Interviewer: A phenylalanine sits on a loop of our target, a glyoxalase from Bacillales, beside a helix rich in acidic residues and glutamines.

The target is: MTEYLESIHHVQLAAPVGGEEKARRFYKDILGFTEVEKPAQMRANGGCWFEQGSISLHIGIETPFVPAERAHPALYTSHLEDLAERLQQYQIDVEFDTRYEGYKRFYVYDPFRNRIEILQRES

The starting nanobody binder is: QVQLQESGGGLVQAGGSLRLSCAASGTIFKLNVMGWYRQAPGKERELVASIFSGVWTKYADSVKGRFTISRDNAKNTVYLQMNSLKPEDTAVYYCAVRQAVIGRIGEYTYYWGQGTQVTVSS

Structure prediction before any mutation:
């Protein structure tokens, strides 16, 4: 059977109109992403593009915006506990979860209430 | 800024058990690492067990299966249940809290108890 799909190119999340600065504070300043330039043809749409390592994450403007309650990306880290403590210093709460055997993980919500899973393989 | 009060040390025969307790008071963040370290004469202080905010535990290989760390987050109190004690476990045991430094993003510090002697006789 042909494998038609190879890998994830990027993840798209959404934000309400005017959300770009909040996205930069959360994804760039707190989570350590680098903002990258959007193609010129797409700049009028607003939003921000971010990269960290092999992760490419796009925040697109959506109106009206309503966050999904369950749908979310999941991002690997090798620094899960340190990242949880960092989020605490910015007064961002996390939701720990121990139900996924073999992984440590927590959920965090961005400023728009997009749900993000962060996980690390146990040793 | 953080004070640690340890209890539960003492003399025990090999094969016996002890339970250490440590209560932290002062400025305690919701998320931190509490744990137990030990130092035998002439040796460096080593991690025995730690627990991240009551969720995830870590053990030195030498104590796995014999020691259990637990934490009461409401009381900021950590416990070390030490079973099947060996003479090699003889050391001063220190309680520690590792948490972020207020106002210094990404920096951490340790607060230490005074230590409690555990002596395991053969």
């Amino acid at each position: 059977m042909t494998e038609y799909l190879e890998s994830i190119h990027h993840v798209q999340l959404a934000a309400p109109v005017g959300g770009e600065e909040k996205a930069r504070r959360f994804y760039k300043d707190i989570l350590g992403f680098t903002e990258v330039e959007k193609p010129a043809q797409m700049r009028a749409n607003g939003g921000c593009w971010f990269e960290q390592g092999s992760i490419s994450l796009h925040i697109g403007i959506e109106t009206p915006f309503v966050p999904a309650e369950r749908a979310h990306p999941a991002l690997y880290t090798s620094h899960l506990e340190d990242l949880a403590e960092r989020l605490q210093q910015y007064q961002i709460d996390v939701e720990f979860d121990t139900r996924y055997e073999g992984y440590k993980r927590f959920y965090v919500y961005d400023p728009f209430r997009n749900r993000i899973e962060i996980l690390q393989r146990e040793s | 800024q953080v004070q640690l009060q340890e209890s539960g040390g003492g003399l025990v025969q090999a094969g016996g058990s002890l339970r250490l307790s440590c209560a932290a008071s002062g400025t305690i963040f919701k998320l931190n690492v509490m744990g137990w370290y030990r130092q035998a004469p002439g040796k460096e202080r080593e991690l025995v067990a730690s627990i991240f905010s009551g969720v995830w535990t870590k053990y030195a290989d030498s104590v796995k299966g014999r020691f259990t760390i637990s934490r009461d987050n409401a009381k900021n109190t950590v416990y070390l249940q030490m079973n099947s004690l060996k003479p090699e476990d003889t050391a001063v045991y220190y309680c520690a809290v590792r948490q972020a430094v207020i106002g210094r993003i990404g920096e951490y510090t340790y607060y230490w108890g005074q230590g409690t002697q555990v002596t395991v006789s053969s």

How do they meet?

Designer: The binder's CDR1 and CDR2 loops surround that phenylalanine, target F96, while CDR3 follows the helix. All structures and effects here come from a prediction model, and real binding may differ. Each mutant is compared with the parent sequence, the best design so far.

Interviewer: Do K30Q, L31H and I105L together reduce the predicted hold?

Designer: Yes, sharply. In the parent sequence, binder K30 and L31 make backbone hydrogen bonds to target Q88, L31 also meets target A84 and F96, and binder I105 rests against target Y90. The mutant cannot be placed reliably, and no single change can be blamed.

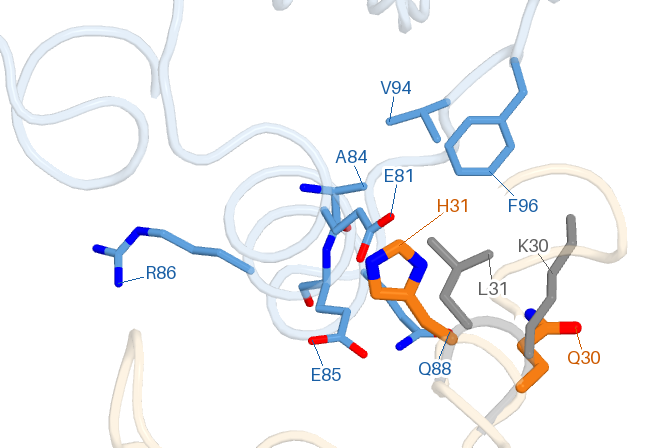
L31H and K30Q overlaid on the parent's pose, with old side chains gray, new ones orange, and target residues including Q88 and F96 blue. These views use one predicted model apiece and draw its polar contacts as dashes; the text counts only contacts that most of the models share.

Interviewer: Suppose T57P and I102P are introduced. What happens?

Designer: Probably little change in predicted binding, so the parent sequence stays. These CDR2 and CDR3 positions have no lasting target contact before or after, though binder L31 gains contact with target E85.

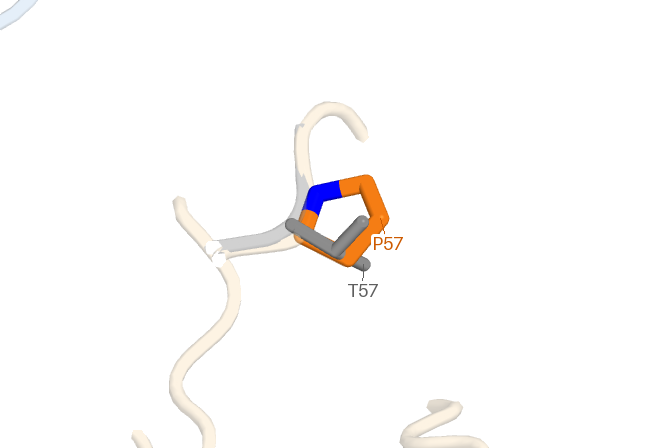
T57P, with no target residue near enough to draw.

Interviewer: Do F29S, F52Y and S53N push the modelled affinity up or down?

Designer: Down. Binder F29 originally leans on target Q88, and binder F52 on target E81, E85 and F96, while S53 in CDR2 has no steady partner. The new contacts are uncertain.

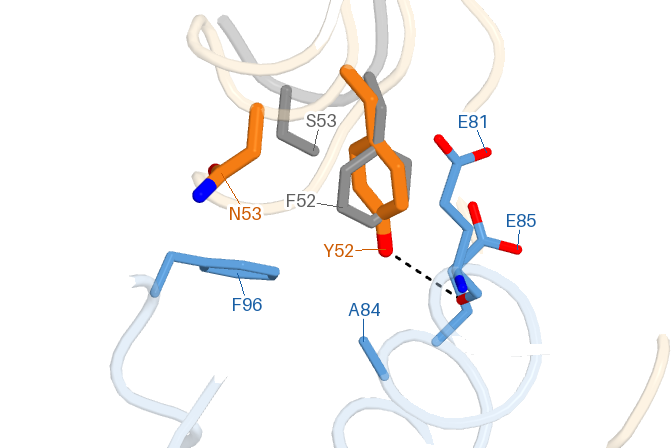
F52Y and S53N beside target E81, A84, E85 and F96.

Interviewer: Gain, loss or no change from F52Y with I105M?

Designer: A large predicted loss, with no dependable pose. Tyrosine's hydroxyl may fit poorly between the target's helix and F96, but a flexible methionine against target Y90 could also be responsible.

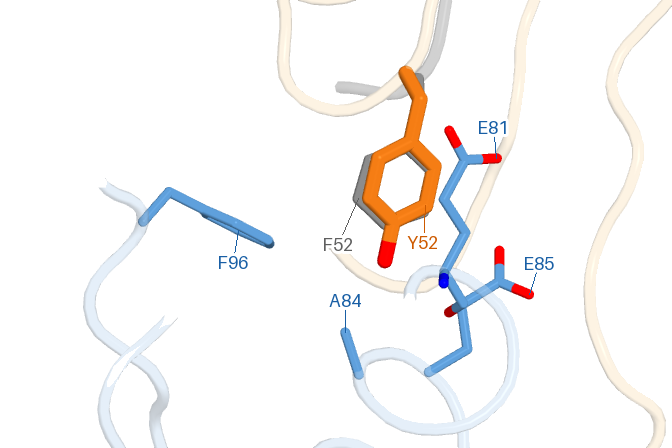
F52Y overlaid on the parent's pose, near target E81, E85 and F96.

Interviewer: Do F29V and I105T loosen the modelled grip?

Designer: Yes, it loosens. Both shrink side chains that touch the target, at Q88 and Y90 respectively. Lost nonpolar surface is a plausible cause, though the mutant's placement is unresolved.

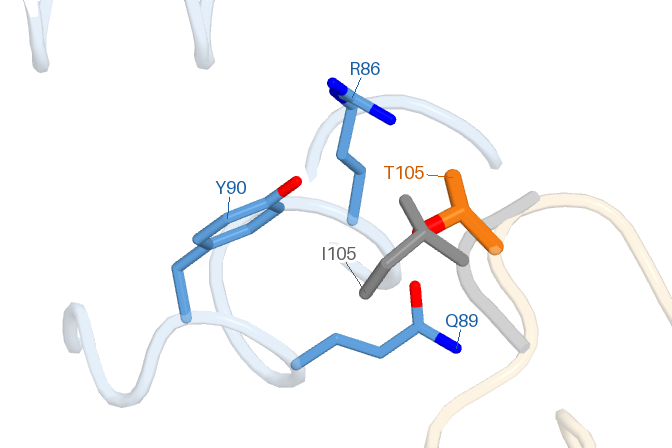
I105T beside target R86, Q89 and Y90.

Interviewer: What if the binder carries L31F, R104K and I105N?

Designer: Binding is expected to weaken greatly, and no clear arrangement emerges. A ring may crowd the leucine's place by target A84 and F96, and asparagine may be too polar for target Y90. Binder R104 only grazes target Q89 to begin with.

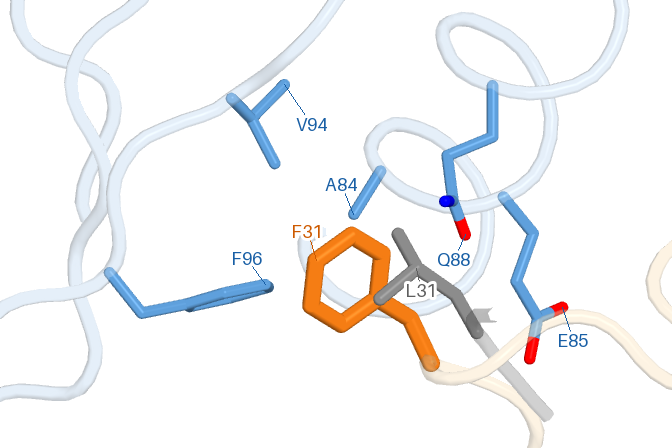
L31F among target A84, E85, Q88, V94 and F96.

Interviewer: Which way do V33T and T57P move the predicted affinity?

Designer: Up, and both enter the parent sequence. Binder V33 in CDR1 brushes target E81 and E85, whereas neither new residue makes steady contact. A polar threonine may suit those acidic surroundings, but the contacts do not explain the gain.

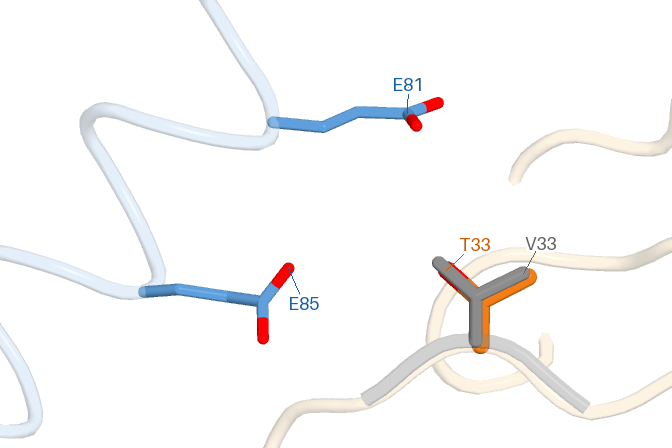
V33T near target E81 and E85.

Interviewer: R104E, I105L and Y108D: gain, loss or no change?

Designer: A heavy computed loss, without a trustworthy pose. In the parent's CDR3, R104 skims target Q89, I105 covers target Q89 and Y90, and Y108 lies against target E85. The added negative charges may be repelled by the acidic helix.

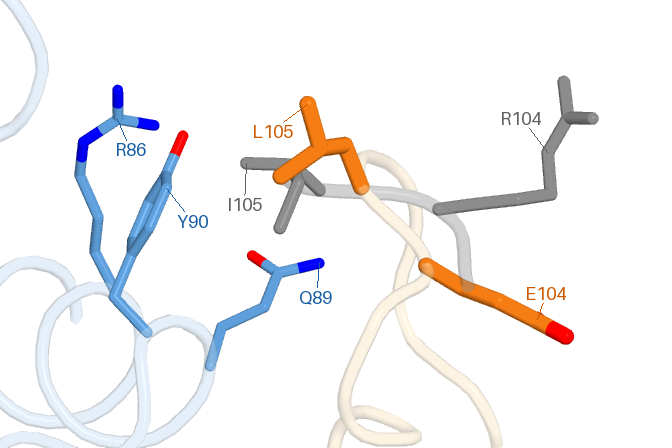
I105L and R104E beside target R86, Q89 and Y90.

Interviewer: Do S53I and A100V reduce the expected hold?

Designer: Yes, it is reduced. The isoleucine makes a new contact with target F96, and the valine keeps alanine's contact with target Q89. However, binder W56 loses target E81 and R105, so the added bulk may shift CDR2.

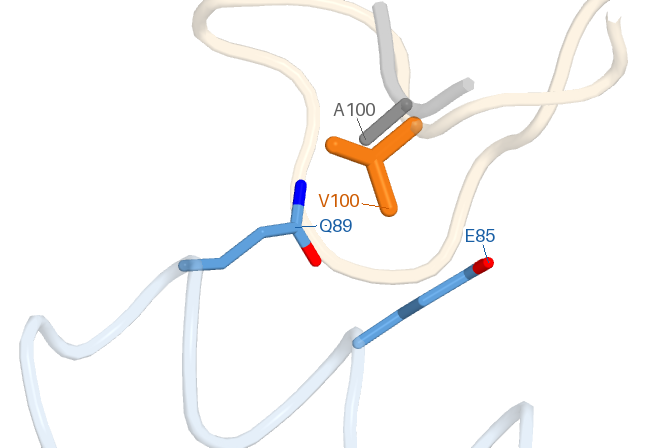
A100V beside target E85 and Q89.

Interviewer: Suppose F29N and I102P go in. What follows?

Designer: Predicted binding improves, and both are kept. Binder F29's now faint contact with target Q88 disappears, and neither new residue steadily touches the target. Binder K30 and L31 lose their backbone hydrogen bonds to Q88, but the lysine now rests against it and forms a salt bridge with target D93, while the leucine reaches target E85. CDR1 may settle more favorably.

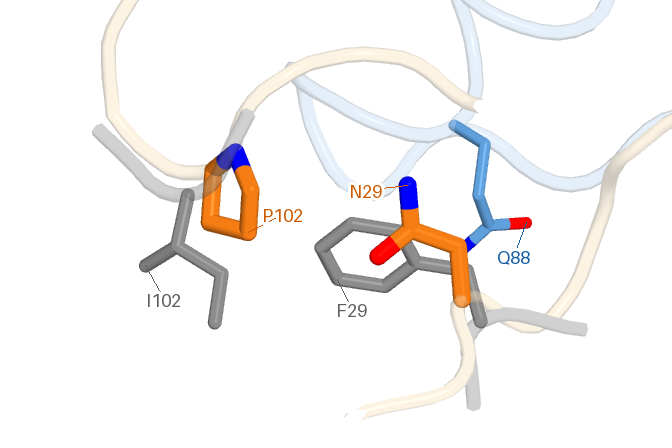
F29N and I102P with target Q88.

Interviewer: Do F52K and V101H raise or lower the computed affinity?

Designer: They lower it greatly, leaving the pose undetermined. A flexible, charged lysine replaces the ring lying against target E81, A84, E85 and F96, and nearby acids apparently do not compensate. Binder V101's backbone hydrogen bond to target Q89 may also suffer.

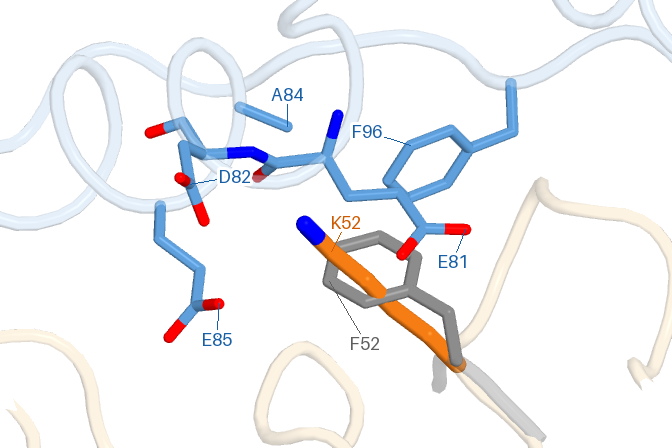
F52K overlaid on the parent's pose, near target E81, D82, E85 and F96.

Interviewer: Gain, loss or neither from R104H with Y108I?

Designer: A predicted loss. Binder H104, where arginine only grazes target Q89, gains a backbone hydrogen bond to it, as does binder G106. But the isoleucine loses tyrosine's hydrogen bond to the target D82 backbone and scarcely reaches target E85, to which binder A100 also loses its hydrogen bond. Those losses may outweigh the gains.

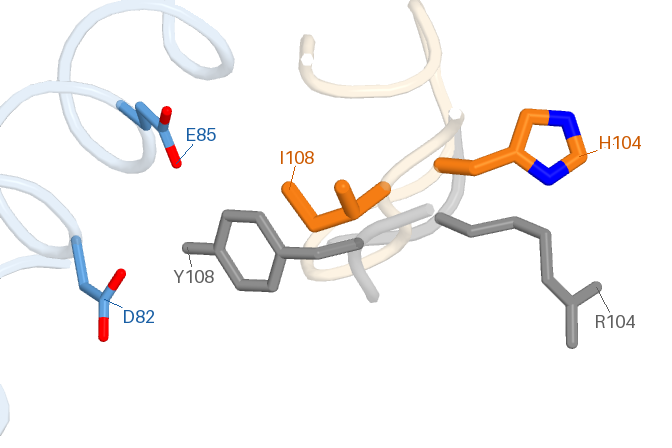
Y108I and R104H with target D82 and E85.

Interviewer: Do K30N and I105W weaken the modelled hold?

Designer: Yes, severely. Asparagine gives up the salt bridge to target D93. Tryptophan, perhaps too large for isoleucine's place, leaves target Q89 and Y90 for R86, and binder Y108 loses its hydrogen bond to target D82.

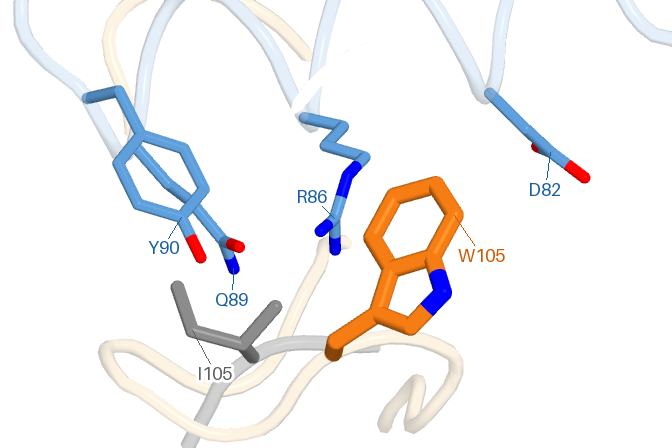
I105W among target D82, R86, Q89 and Y90.

Interviewer: What would happen with K30R and F52I?

Designer: Predicted binding drops steeply, and the binder has no convincing placement. Arginine keeps the charge that pairs with target D93, but branched isoleucine may not reproduce the flat ring's fit against target F96. Either could contribute.

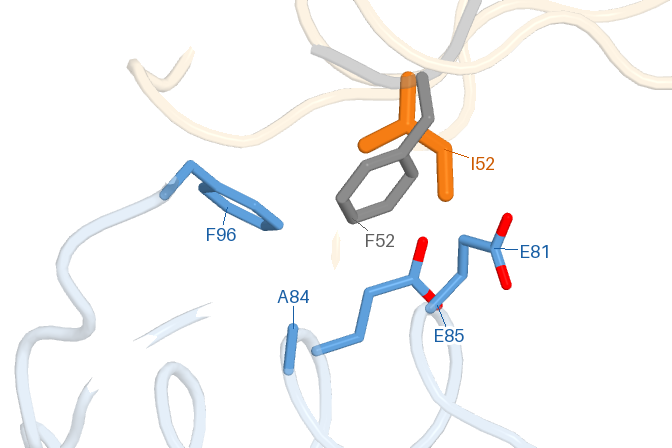
F52I beside target E81, A84, E85 and F96.

Interviewer: Is the expected affinity up or down with L31W and N32D?

Designer: Far down, with the geometry unclear. Tryptophan may overfill the leucine's space among target A84, E85, Q88 and F96. Aspartate also puts a negative charge where binder N32 lightly touches the acidic E85.

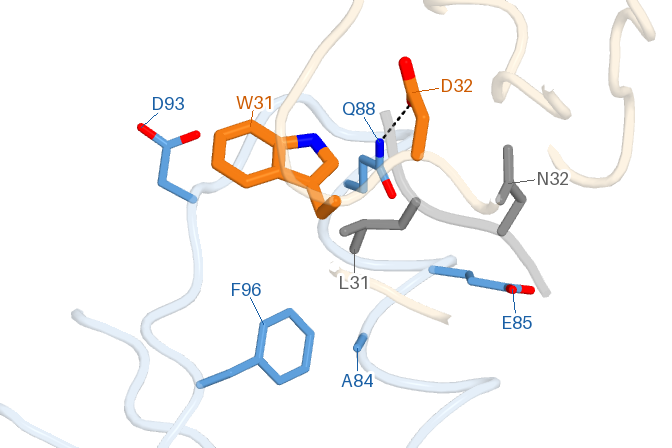
L31W and N32D near target A84, E85, Q88, D93 and F96.

Interviewer: Gain, loss or no change from N29S, S53I and A100V?

Designer: A modelled loss. Binder position 29 still lacks a steady partner, the isoleucine reaches target F96, and the valine spreads over target E85, Q88 and Q89 without alanine's backbone hydrogen bond. Binder W56 and G106 gain contacts, but binder K30 loses target Q88 and D93, and binder F52 loses target A84, possibly a poor exchange.

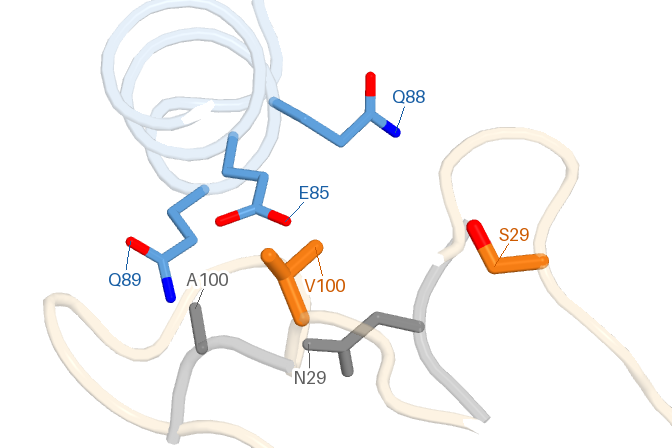
A100V and N29S with target E85, Q88 and Q89.

Interviewer: Do T33S and R98P reduce the predicted hold?

Designer: Yes, drastically, and no reliable complex emerges. Binder T33 hardly touches target E81, but binder R98 forms salt bridges with target D82 and E85. Proline removes that charge and may distort the base of CDR3.

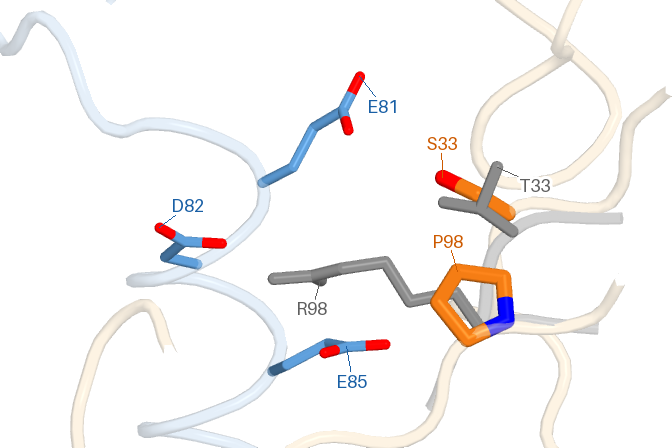
R98P and T33S near target E81, D82 and E85.

Interviewer: Suppose S53I, A100V and T109Y come together. What then?

Designer: Binding is expected to improve, and all three are kept. Binder I53 again reaches target F96, and binder V100 covers target E85, Q88 and Q89. Binder W56 gains target T98, binder P102 meets Q88, and binder G103 hydrogen-bonds to Q89, backbone to backbone. Binder K30 and L31 release Q88, and the bridge to target D93 goes.

T109Y distinguishes this from the earlier mutants with S53I and A100V, although other positions differ too. Neither threonine nor tyrosine there makes steady contact, so any help is presumably indirect, perhaps through the shape of CDR3.

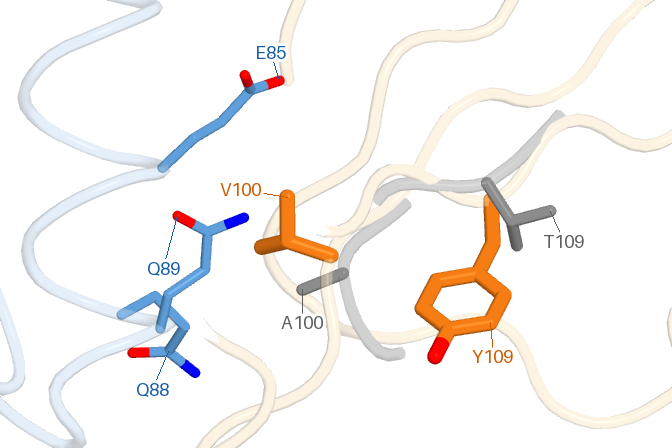
A100V and T109Y with target E85, Q88 and Q89, the old binder overlaid on the new pose.

Interviewer: Which design is best overall?

Designer: That one, carrying F29N, V33T, S53I, T57P, A100V, I102P and T109Y. It is predicted to be far better than the start, with a confidently modelled interface.

Its sequence is: QVQLQESGGGLVQAGGSLRLSCAASGTINKLNTMGWYRQAPGKERELVASIFIGVWPKYADSVKGRFTISRDNAKNTVYLQMNSLKPEDTAVYYCAVRQVVPGRIGEYYYYWGQGTQVTVSS

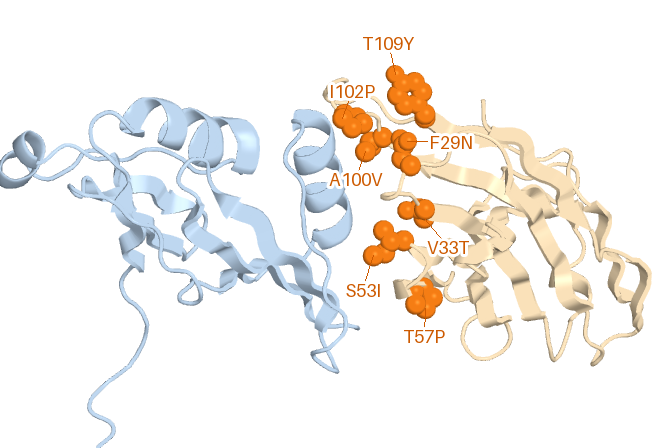
The final complex, target pale blue and binder pale orange, with side chains that differ from the start as orange spheres.

Interviewer: What does this target want from a binder?

Designer: The predictions favor a nonpolar cluster around target F96, with aliphatic L31 and I53 and aromatic F52 and W56 from the binder. Along the helix, they favor the binder's positive R98 against target E85, compact V100 and P102 by target Q88, and I105 on target Q89 and Y90, with the CDR3 backbone hydrogen-bonding to Q89. I53 and V100 are favored only in the mutant that also carries Y109.

They disfavor larger rings at binder position 31, replacing F52, R98, I105 or Y108, and adding acids near the acidic helix, though each warning rests on combined changes. The predicted gains come from keeping that core and adjusting the positions around it.